The target is the bacterial large ribosomal subunit protein bL17: MRHRNTTKTLGRSKSAREAVLRDLATSIVVYEKIKTTEVKAKTVCPIVEKLITKAKAGDLTARRQLLSYFATEQPVNKLMEVLGPRYKSRNGGYTRIVKIGPRLGDGAPVVQIELV

The starting binder is a nanobody, numbered sequentially along its chain: QVQLVETGGGLVQPGGSLRLSCTASGFDFRFSDMNWVRQAPGKGLEWLSGILAYMGKTYYADSVKGRFTISRDNAKNTLYLQMNSLQPDDTAVYFCAKSEGYDLDSPDPFGPLAYWGQGTQVTVSS

Folding the sequences together gives this model.
Amino acid sequence: MRHRNTTKTLGRSKSAREAVLRDLATSIVVYEKIKTTEVKAKTVCPIVEKLITKAKAGDLTARRQLLSYFATEQPVNKLMEVLGPRYKSRNGGYTRIVKIGPRLGDGAPVVQIELV
Amino acid sequence: QVQLVETGGGLVQPGGSLRLSCTASGFDFRFSDMNWVRQAPGKGLEWLSGILAYMGKTYYADSVKGRFTISRDNAKNTLYLQMNSLQPDDTAVYFCAKSEGYDLDSPDPFGPLAYWGQGTQVTVSS
């Protein structure tokens, strides 16, 4: 059996990278508090903020754009029905990162990314 | 405020079945990860099963895998545990619990169990 599991996954294809980011964004939208590595959190924060901003429009155009981004409609429904209304009066700053510390094994910095 | 109310416990003979229900209120059940935990007399807490909000993926402890089935009905804000082939060592108080947070890189993604119901007694005896 051959595997390519490494501690550094540089050089992922564009499609694989987009899938990882989509999965991260989905988890943050659905669960609102996610423990993950600092690198992943910092990469996905601006994406989640743009998705929330889009959801605030609350119209069919916004829903269609969100449906085209996500693999399922559950995060779209959460964004349109819960998060958009929640942040209606707030302009940006929907996420924060709270440091937790290095994880066992590889010592990667772990954080909690939260919706405010 | 978060409330979780378990029902469906009772006395059952070995080999029997029960279905536990947990009715939730005070939060959006659709987007919450839910869990079942039990505590046998004189023992610690044992996590049994969890169901994710996203895609409804289910997880089971080895001690109940194949015998217990977790499910949810988001329209009724209700979590279920179908328990089959019950044995005397399944005797315990069974709790419904809402977890918070998500560990993206863990094989067990559930966060801490932040909210609990009062529990329902299940007794398996001849």
């Amino acid at each position: 059996m051959r595997h390519r599991n490494t501690t550094k996954t540089l050089g992922r294809s564009k499609s694989a990278r987009e899938a990882v980011l989509r999965d991260l964004a989905t988890s943050i939208v659905v669960y609102e508090k996610i423990k993950t590595t600092e690198v992943k959190a910092k990469t996905v924060c601006p994406i989640v903020e743009k998705l929330i901003t889009k959801a605030k429009a609350g119209d069919l155009t916004a829903r269609r754009q969100l449906l085209s981004y996500f693999a399922t409609e559950q995060p779209v429904n959460k964004l349109m029905e819960v998060l958009g209304p929640r942040y209606k009066s707030r302009n940006g700053g929907y996420t924060r990162i709270v440091k937790i510390g290095p994880r066992l094994g590889d010592g990667a910095p772990v954080v909690q990314i939260e919706l405010v | 405020q978060v409330q979780l109310v378990e029902t469906g416990g009772g006395l059952v003979q070995p080999g029997g079945s029960l279905r536990l229900s947990c009715t939730a209120s005070g939060f959006d059940f659709r987007f919450s990860d839910m869990n079942w935990v039990r505590q046998a007399p004189g023992k610690g807490l044992e996590w049994l099963s969890g169901i994710l909000a996203y895609m409804g993926k289910t997880y089971y402890a080895d001690s109940v895998k194949g015998r217990f089935t977790i499910s949810r009905d988001n329209a009724k804000n209700t979590l279920y545990l179908q328990m089959n082939s019950l044995q005397p060592d399944d005797t315990a108080v069974y709790f419904c619990a809402k977890s918070e947070g998500y560990d993206l890189d863990s094989p067990d993604p559930f966060g801490p169990l932040a909210y609990w119901g009062q529990g329902t007694q299940v007794t398996v005896s001849s």

All the structures and effects described here come from computation, not from experiment.

With alanine in place of the binder's Asp28 and glycine in place of its Leu52, predicted binding is far weaker than for the starting design. Asp28 in CDR1 only grazes target Val82, and Leu52 in CDR2 only grazes target Tyr31. The variant cannot be placed reliably on the target, and such light contacts hardly explain why. Either residue may help to shape its loop.

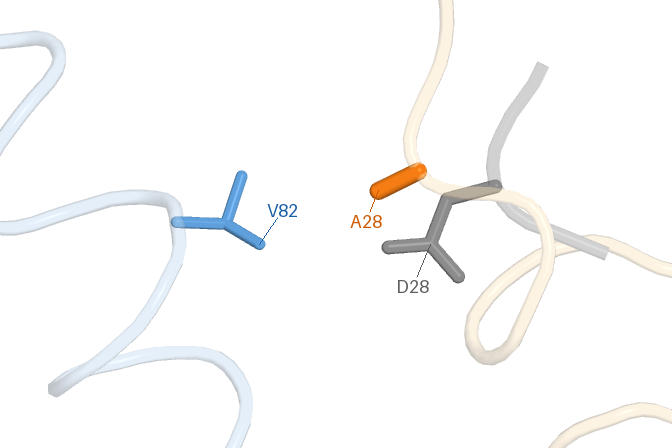
Alanine in place of Asp28 near target Val82, with the old side chain gray, the new one orange and target residues blue. Dashes in these pictures mark polar contacts in a single prediction; the description keeps to bonds found in a majority of the models.

The binder is altered by phenylalanine in place of Tyr54, and its predicted grip loosens. This CDR2 tyrosine lies against target Thr26, Val30, Tyr31, Thr72 and Gln74, and hydrogen bonds to Thr72 and, through its backbone, to Tyr31. Phenylalanine keeps the ring but lacks the hydroxyl, so a polar group seems useful here, although the variant has no dependable pose in which to check.

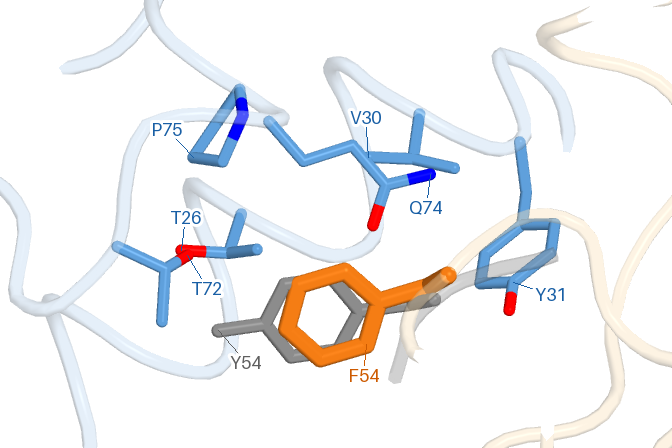
Phenylalanine in place of Tyr54, with target Thr26, Val30, Tyr31, Thr72 and Gln74.

A variant carries asparagine in place of Arg30, tryptophan in place of Ala53 and asparagine in place of Tyr54; predicted binding is greatly diminished. In the starting design, Arg30 forms a salt bridge with target Glu81, and the backbone of Ala53 hydrogen bonds to target Gln74. The variant removes a charge and a well-packed ring while adding bulk where the chains come close. Its pose is uncertain, and the three effects cannot be separated.

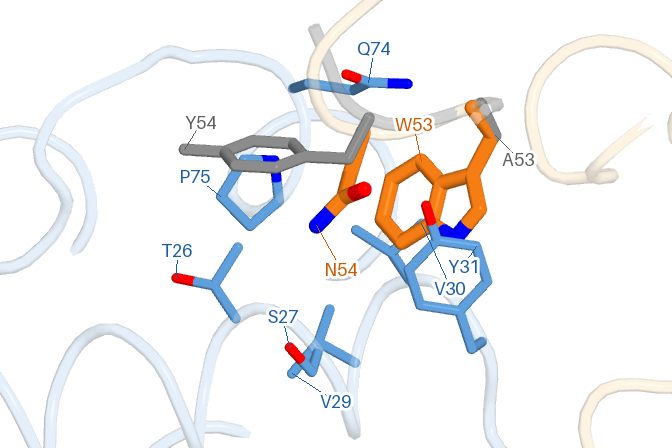
Asparagine in place of Tyr54 and tryptophan in place of Ala53, laid onto the earlier design's pose near target Val30, Tyr31 and Gln74.

With isoleucine in place of Arg30, binding is predicted to be weaker than for the starting design. A branched hydrocarbon at this CDR1 position cannot pair with target Glu81. Losing that charge pair is a plausible cause, though no reliable complex emerges to confirm it.

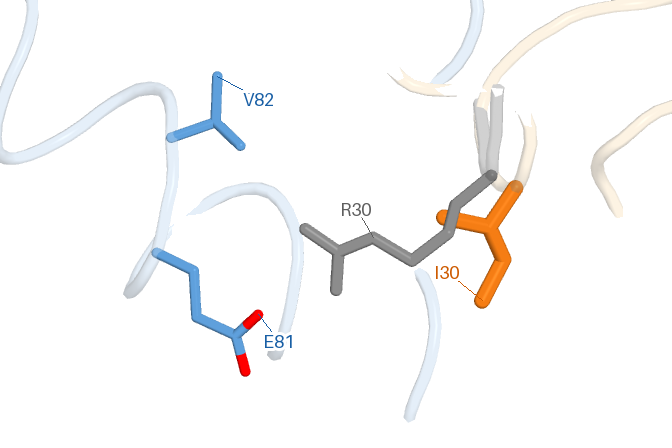
Isoleucine in place of Arg30, beside target Glu81 and Val82.

Putting tryptophan in place of Arg30 greatly loosens the binder's modelled grip. The variant finds no convincing position on the target. A broad, rigid ring appears to be an even poorer substitute than isoleucine for the flexible, positive side chain that reaches target Glu81.

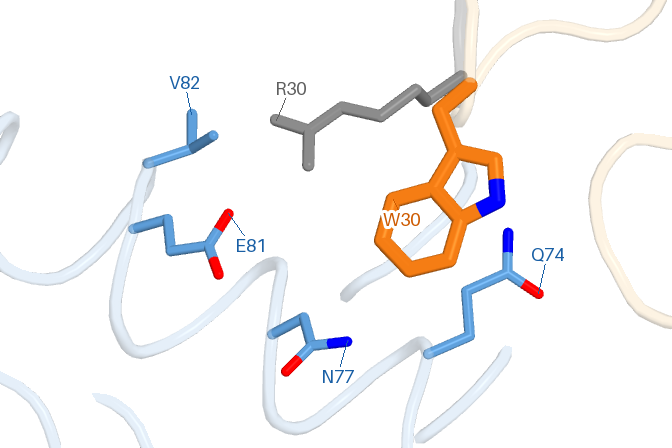
Tryptophan in place of Arg30, with target Gln74, Asn77, Glu81 and Val82.

Another variant has phenylalanine in place of Asp28, tyrosine in place of Phe31 and histidine in place of Tyr54; computed binding falls sharply. Phe31 in CDR1 normally rests on target Gln74 and Lys78, so two packing rings change together, while a peripheral acid becomes a large hydrophobe. Without a trustworthy pose, I cannot assign the loss to any one change.

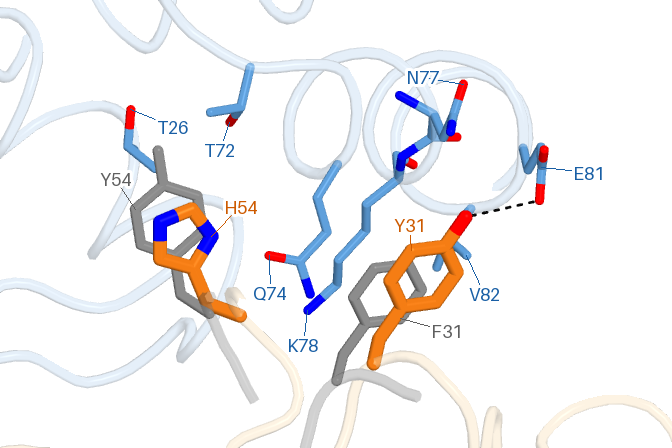
Histidine in place of Tyr54 and tyrosine in place of Phe31, with target Thr26, Thr72, Gln74 and Lys78.

With tyrosine in place of Asp33, expected binding is far weaker than for the starting design. This CDR1 aspartate both touches target Tyr31 and hydrogen bonds to it. The variant's placement is unresolved, but a long aromatic side chain probably cannot reproduce the close fit of a short carboxylate.

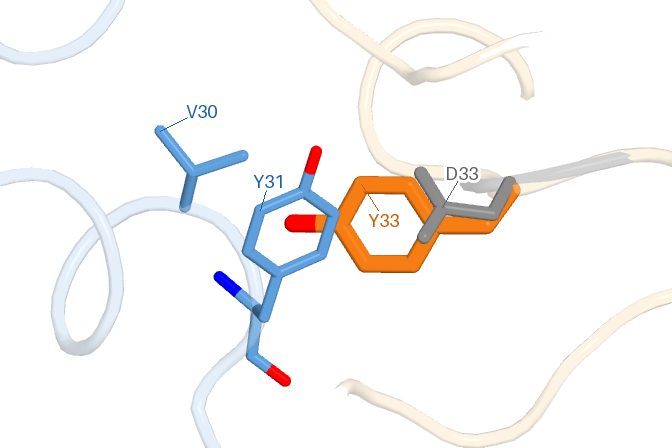
Tyrosine in place of Asp33, laid onto the earlier design's pose beside target Val30 and Tyr31.

The binder is altered by glycine in place of Arg30, and its predicted hold slackens. There is now no side chain to meet target Glu81, and again no firm pose. Since glycine, isoleucine and tryptophan all fall short despite their different sizes, arginine's charge and reach are probably what count.

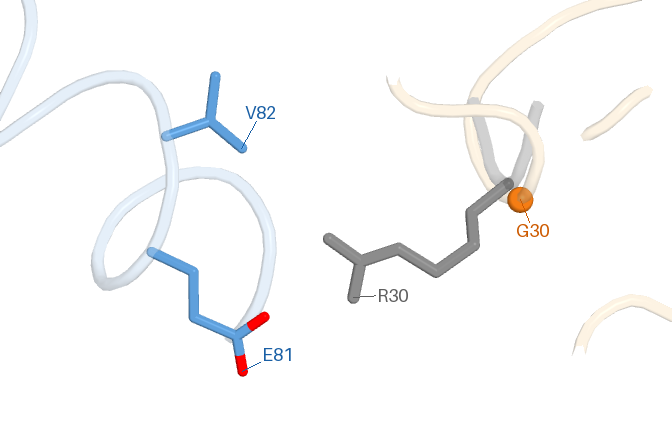
Glycine in place of Arg30, beside target Glu81 and Val82.

A variant carries alanine in place of Leu104; predicted binding is greatly enhanced. Leu104 in CDR3 packs against target Leu24 and Ile34 and makes a main-chain hydrogen bond with the backbone of target Lys35, in a strand. Alanine gives up the packing but keeps the bond. Meanwhile, binder Tyr102 gains contact with target Ser27, and binder Asp105 gains hydrogen bonds to target Thr36 and the backbone of Thr37. My reading is that the smaller side chain lets the loop settle more closely along the strand. This becomes the best design so far, and Ala104 is carried forward.

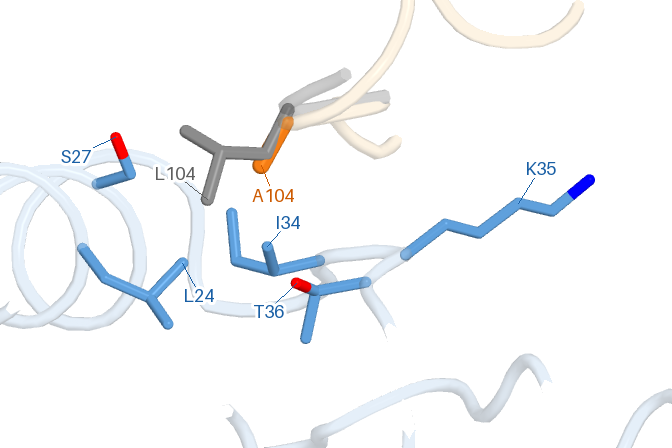
Alanine in place of Leu104, with target Leu24, Ser27, Ile34, Lys35 and Thr36.

With tyrosine in place of Phe31, histidine in place of Tyr54 and asparagine in place of Met55, predicted binding is stronger than for the best design so far. The binder's new Tyr31 rests on target Val30, Gln74 and Lys78, just as the phenylalanine does. His54 leaves target Thr72 and Gln74, picks up Ser27 and Val30, and hydrogen bonds to Asp23 and Tyr31, which suits a ring that can both donate and accept. Position 55 stays marginal, brushing target Asp23 instead of Thr72 and Gln74.

Elsewhere, binder Tyr102 loses its backbone bond with target Lys33, and binder Asp105 its salt bridge with target Arg103. All three changes are kept, and none can take the credit alone. The same two ring changes fare badly alongside Phe28 in the starting design, so their setting seems to matter.

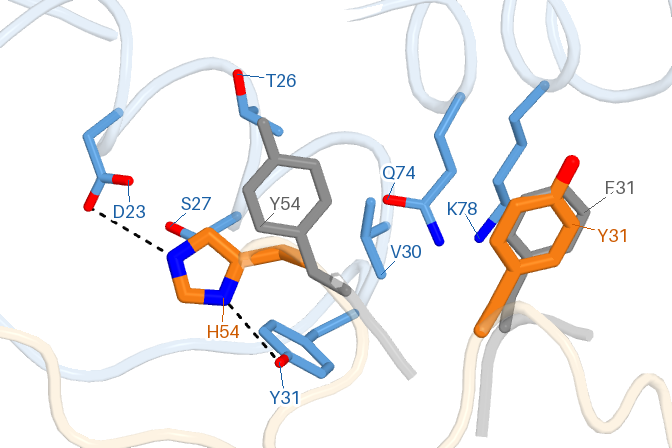
Histidine in place of Tyr54 and tyrosine in place of Phe31, with target Asp23, Ser27, Val30, Tyr31, Gln74 and Lys78.

Putting glutamate in place of Leu52 greatly loosens the predicted grip of this new best design. Both side chains merely skim target Tyr31. Binder His54 loses its bond to target Asp23 and its contact with Ser27, while binder Tyr102 regains its backbone bond with target Lys33 and binder Asp105 packs against target Thr36. That mixed exchange does not explain so large a drop. Perhaps the leucine supports CDR2 in a way that a charged residue cannot.

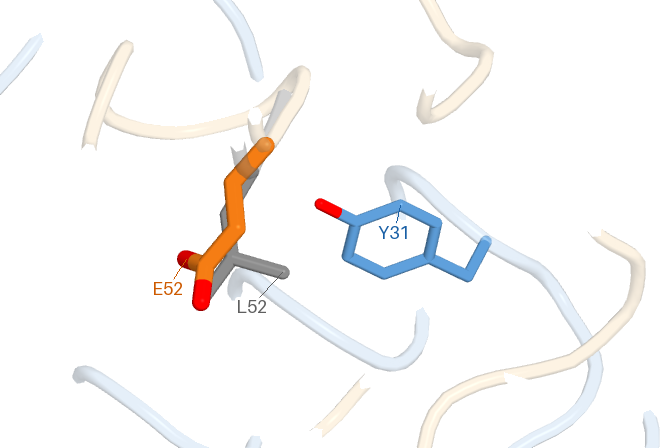
Glutamate in place of Leu52, beside target Tyr31.

A variant combines asparagine in place of Arg30 with leucine in place of Ala53; modelled binding is much diminished. In the best design so far, both residues hydrogen bond to target Gln74 through their backbones, and Ala53 also bonds to and lies against target Tyr31. The variant yields no credible complex. Leucine may crowd this close approach, but replacing Arg30 is already costly by itself in earlier variants.

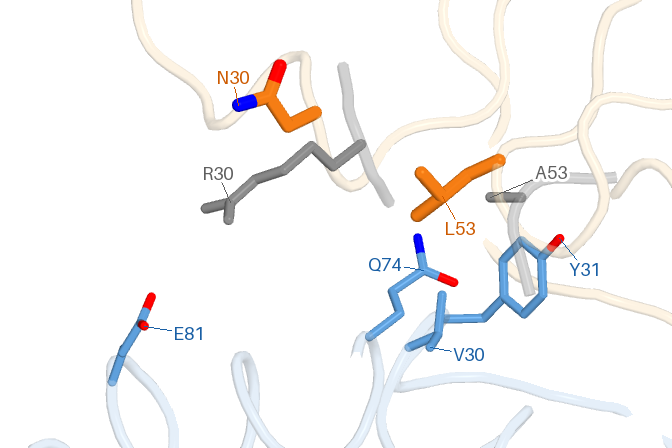
Leucine in place of Ala53 and asparagine in place of Arg30, with target Val30, Tyr31, Gln74 and Glu81.

With tryptophan in place of Tyr102, computed binding is far weaker than for the best design so far. This CDR3 tyrosine spans two parts of the target, touching Ser27 and Tyr31 on a helix and Ile34 on the strand. Tryptophan retains target Ser27, Ile34 and the backbone bond with Lys35, but loses Tyr31, and binder His54 lets go of target Asp23 and Ser27. The larger ring apparently fits less well between helix and strand.

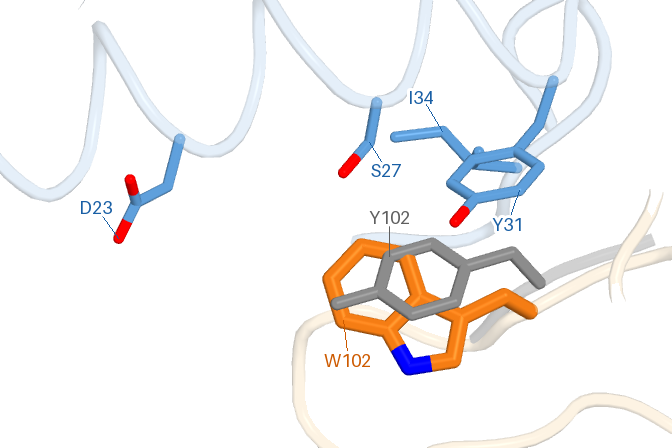
Tryptophan in place of Tyr102, with target Asp23, Ser27, Tyr31 and Ile34.

The binder is altered by tryptophan in place of Asp33, and its expected grip is greatly loosened. The aspartate's hydrogen bond and packing with target Tyr31 give way to a glancing contact, and binder His54 again parts from target Asp23 and Ser27. A backbone bond from Tyr102 to target Lys33 and a salt bridge from Asp103 to target Lys35 do not compensate. As with tyrosine, the result suggests that position 33 needs a small hydrogen-bond acceptor.

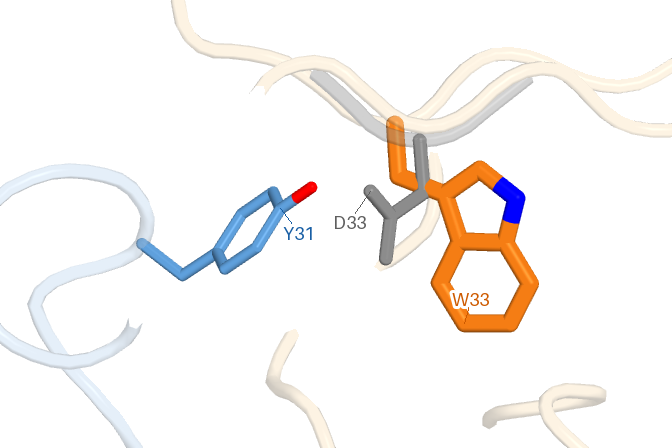
Tryptophan in place of Asp33, beside target Tyr31.

A variant has leucine in place of the binder's Tyr31; predicted binding is diminished. The tyrosine covers target Val30, Gln74 and Lys78, whereas leucine reaches only Val30. Binder Ala53 also loses its backbone bond to target Gln74, although binder Asn55 gains a hydrogen bond to target Asp23. A flat aromatic ring seems better able to bridge these two helical stretches.

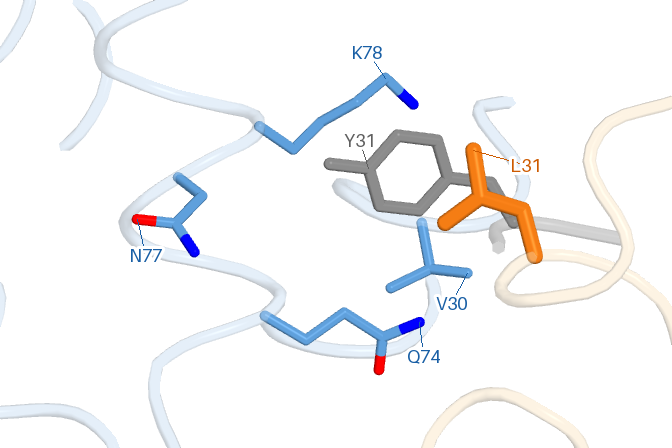
Leucine in place of binder Tyr31, with target Val30, Gln74, Asn77 and Lys78.

With glycine in place of Leu52 and threonine in place of Tyr102, binding is predicted to be far weaker than for the best design so far. No pose is secure enough to show the new contacts. Threonine is probably too short to span target Ser27, Tyr31 and Ile34 as the ring does. Leu52 only brushes target Tyr31, yet every variant that replaces it fares badly, so either change could be responsible.

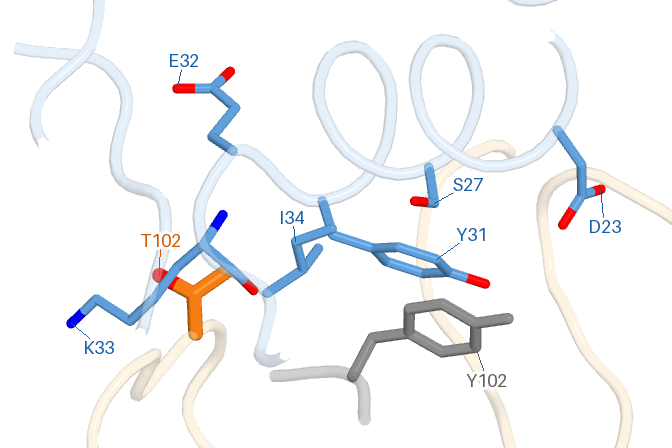
Threonine in place of Tyr102, laid onto the earlier design's pose near target Ser27, Tyr31, Lys33 and Ile34.

The binder is altered by aspartate in place of Glu100 and methionine in place of Asp105, and its predicted grip tightens. Both lie in CDR3. Glu100 has no lasting contact, whereas the shorter Asp100 rests against target Lys33 and forms a salt bridge with it. Met105 trades the aspartate's hydrogen bonds to target Thr36 and Thr37, and its salt bridge with Lys40, for packing against Lys35, Thr36 and Val110, whose nonpolar portions should suit a flexible hydrophobe.

Binder Tyr102 also recovers its backbone bond with target Lys33. His54 loses its contacts with target Asp23, Thr26 and Ser27, so these appear dispensable, and their loss is unlikely to be the whole story in the weaker variants. Both changes are kept, with their separate contributions unknown.

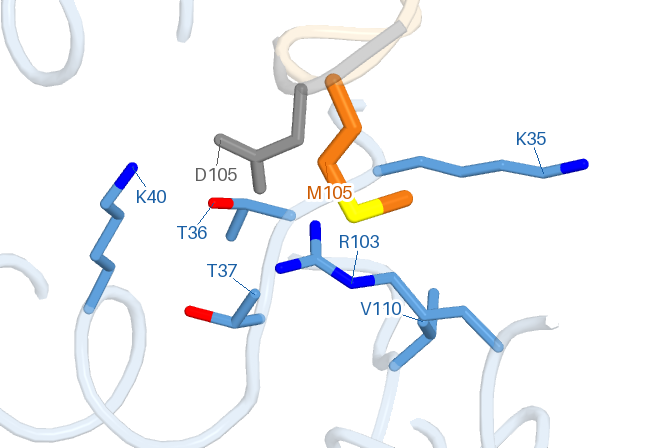
Methionine in place of Asp105, with target Lys35, Thr36, Thr37, Lys40 and Val110.

This variant is the best design overall, with a confidently modelled interface and far better predicted binding than the start. It carries Tyr31, His54, Asn55, Asp100, Ala104 and Met105: QVQLVETGGGLVQPGGSLRLSCTASGFDFRYSDMNWVRQAPGKGLEWLSGILAHNGKTYYADSVKGRFTISRDNAKNTLYLQMNSLQPDDTAVYFCAKSDGYDAMSPDPFGPLAYWGQGTQVTVSS

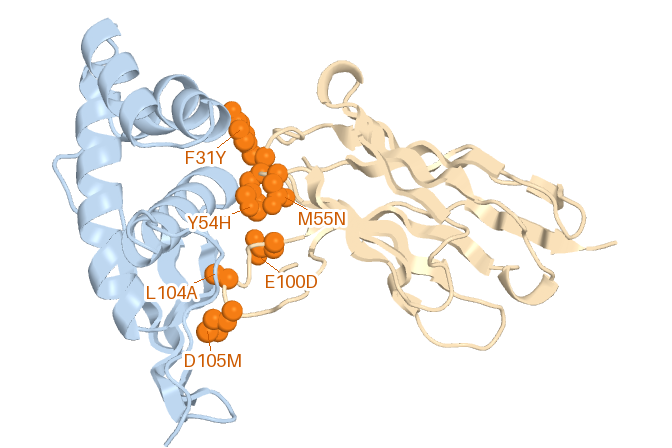
The whole final complex, with the target pale blue, the binder pale orange and the side chains that differ from the start as orange spheres.

The predictions favor a binder that holds the target's helices with CDR1 and CDR2 while laying CDR3 along its strand. On the helical side, target Tyr31 is the hub, met by the binder's short, acidic Asp33, a small Ala53 and a ring at position 54 that can hydrogen bond. An aromatic residue at binder position 31 covers target Val30, Gln74 and Lys78, and Arg30 supplies a long, positive side chain near target Glu81.

Along the strand, the models favor backbone pairing with target Lys33 and Lys35, with tyrosine at binder position 102 and a small residue at 104. Alanine there is the one change that gives a large predicted gain by itself, even though it gives up side-chain packing. A short acid at 100 and a flexible hydrophobe at 105 are favored as a pair. The predictions argue against large rings at binder position 33, uncharged replacements for Arg30, leucine at 31 or 104, phenylalanine at 54, tryptophan at 102 and an acid in place of Leu52. Extra bulk at 53 also looks risky, though it appears only alongside other changes.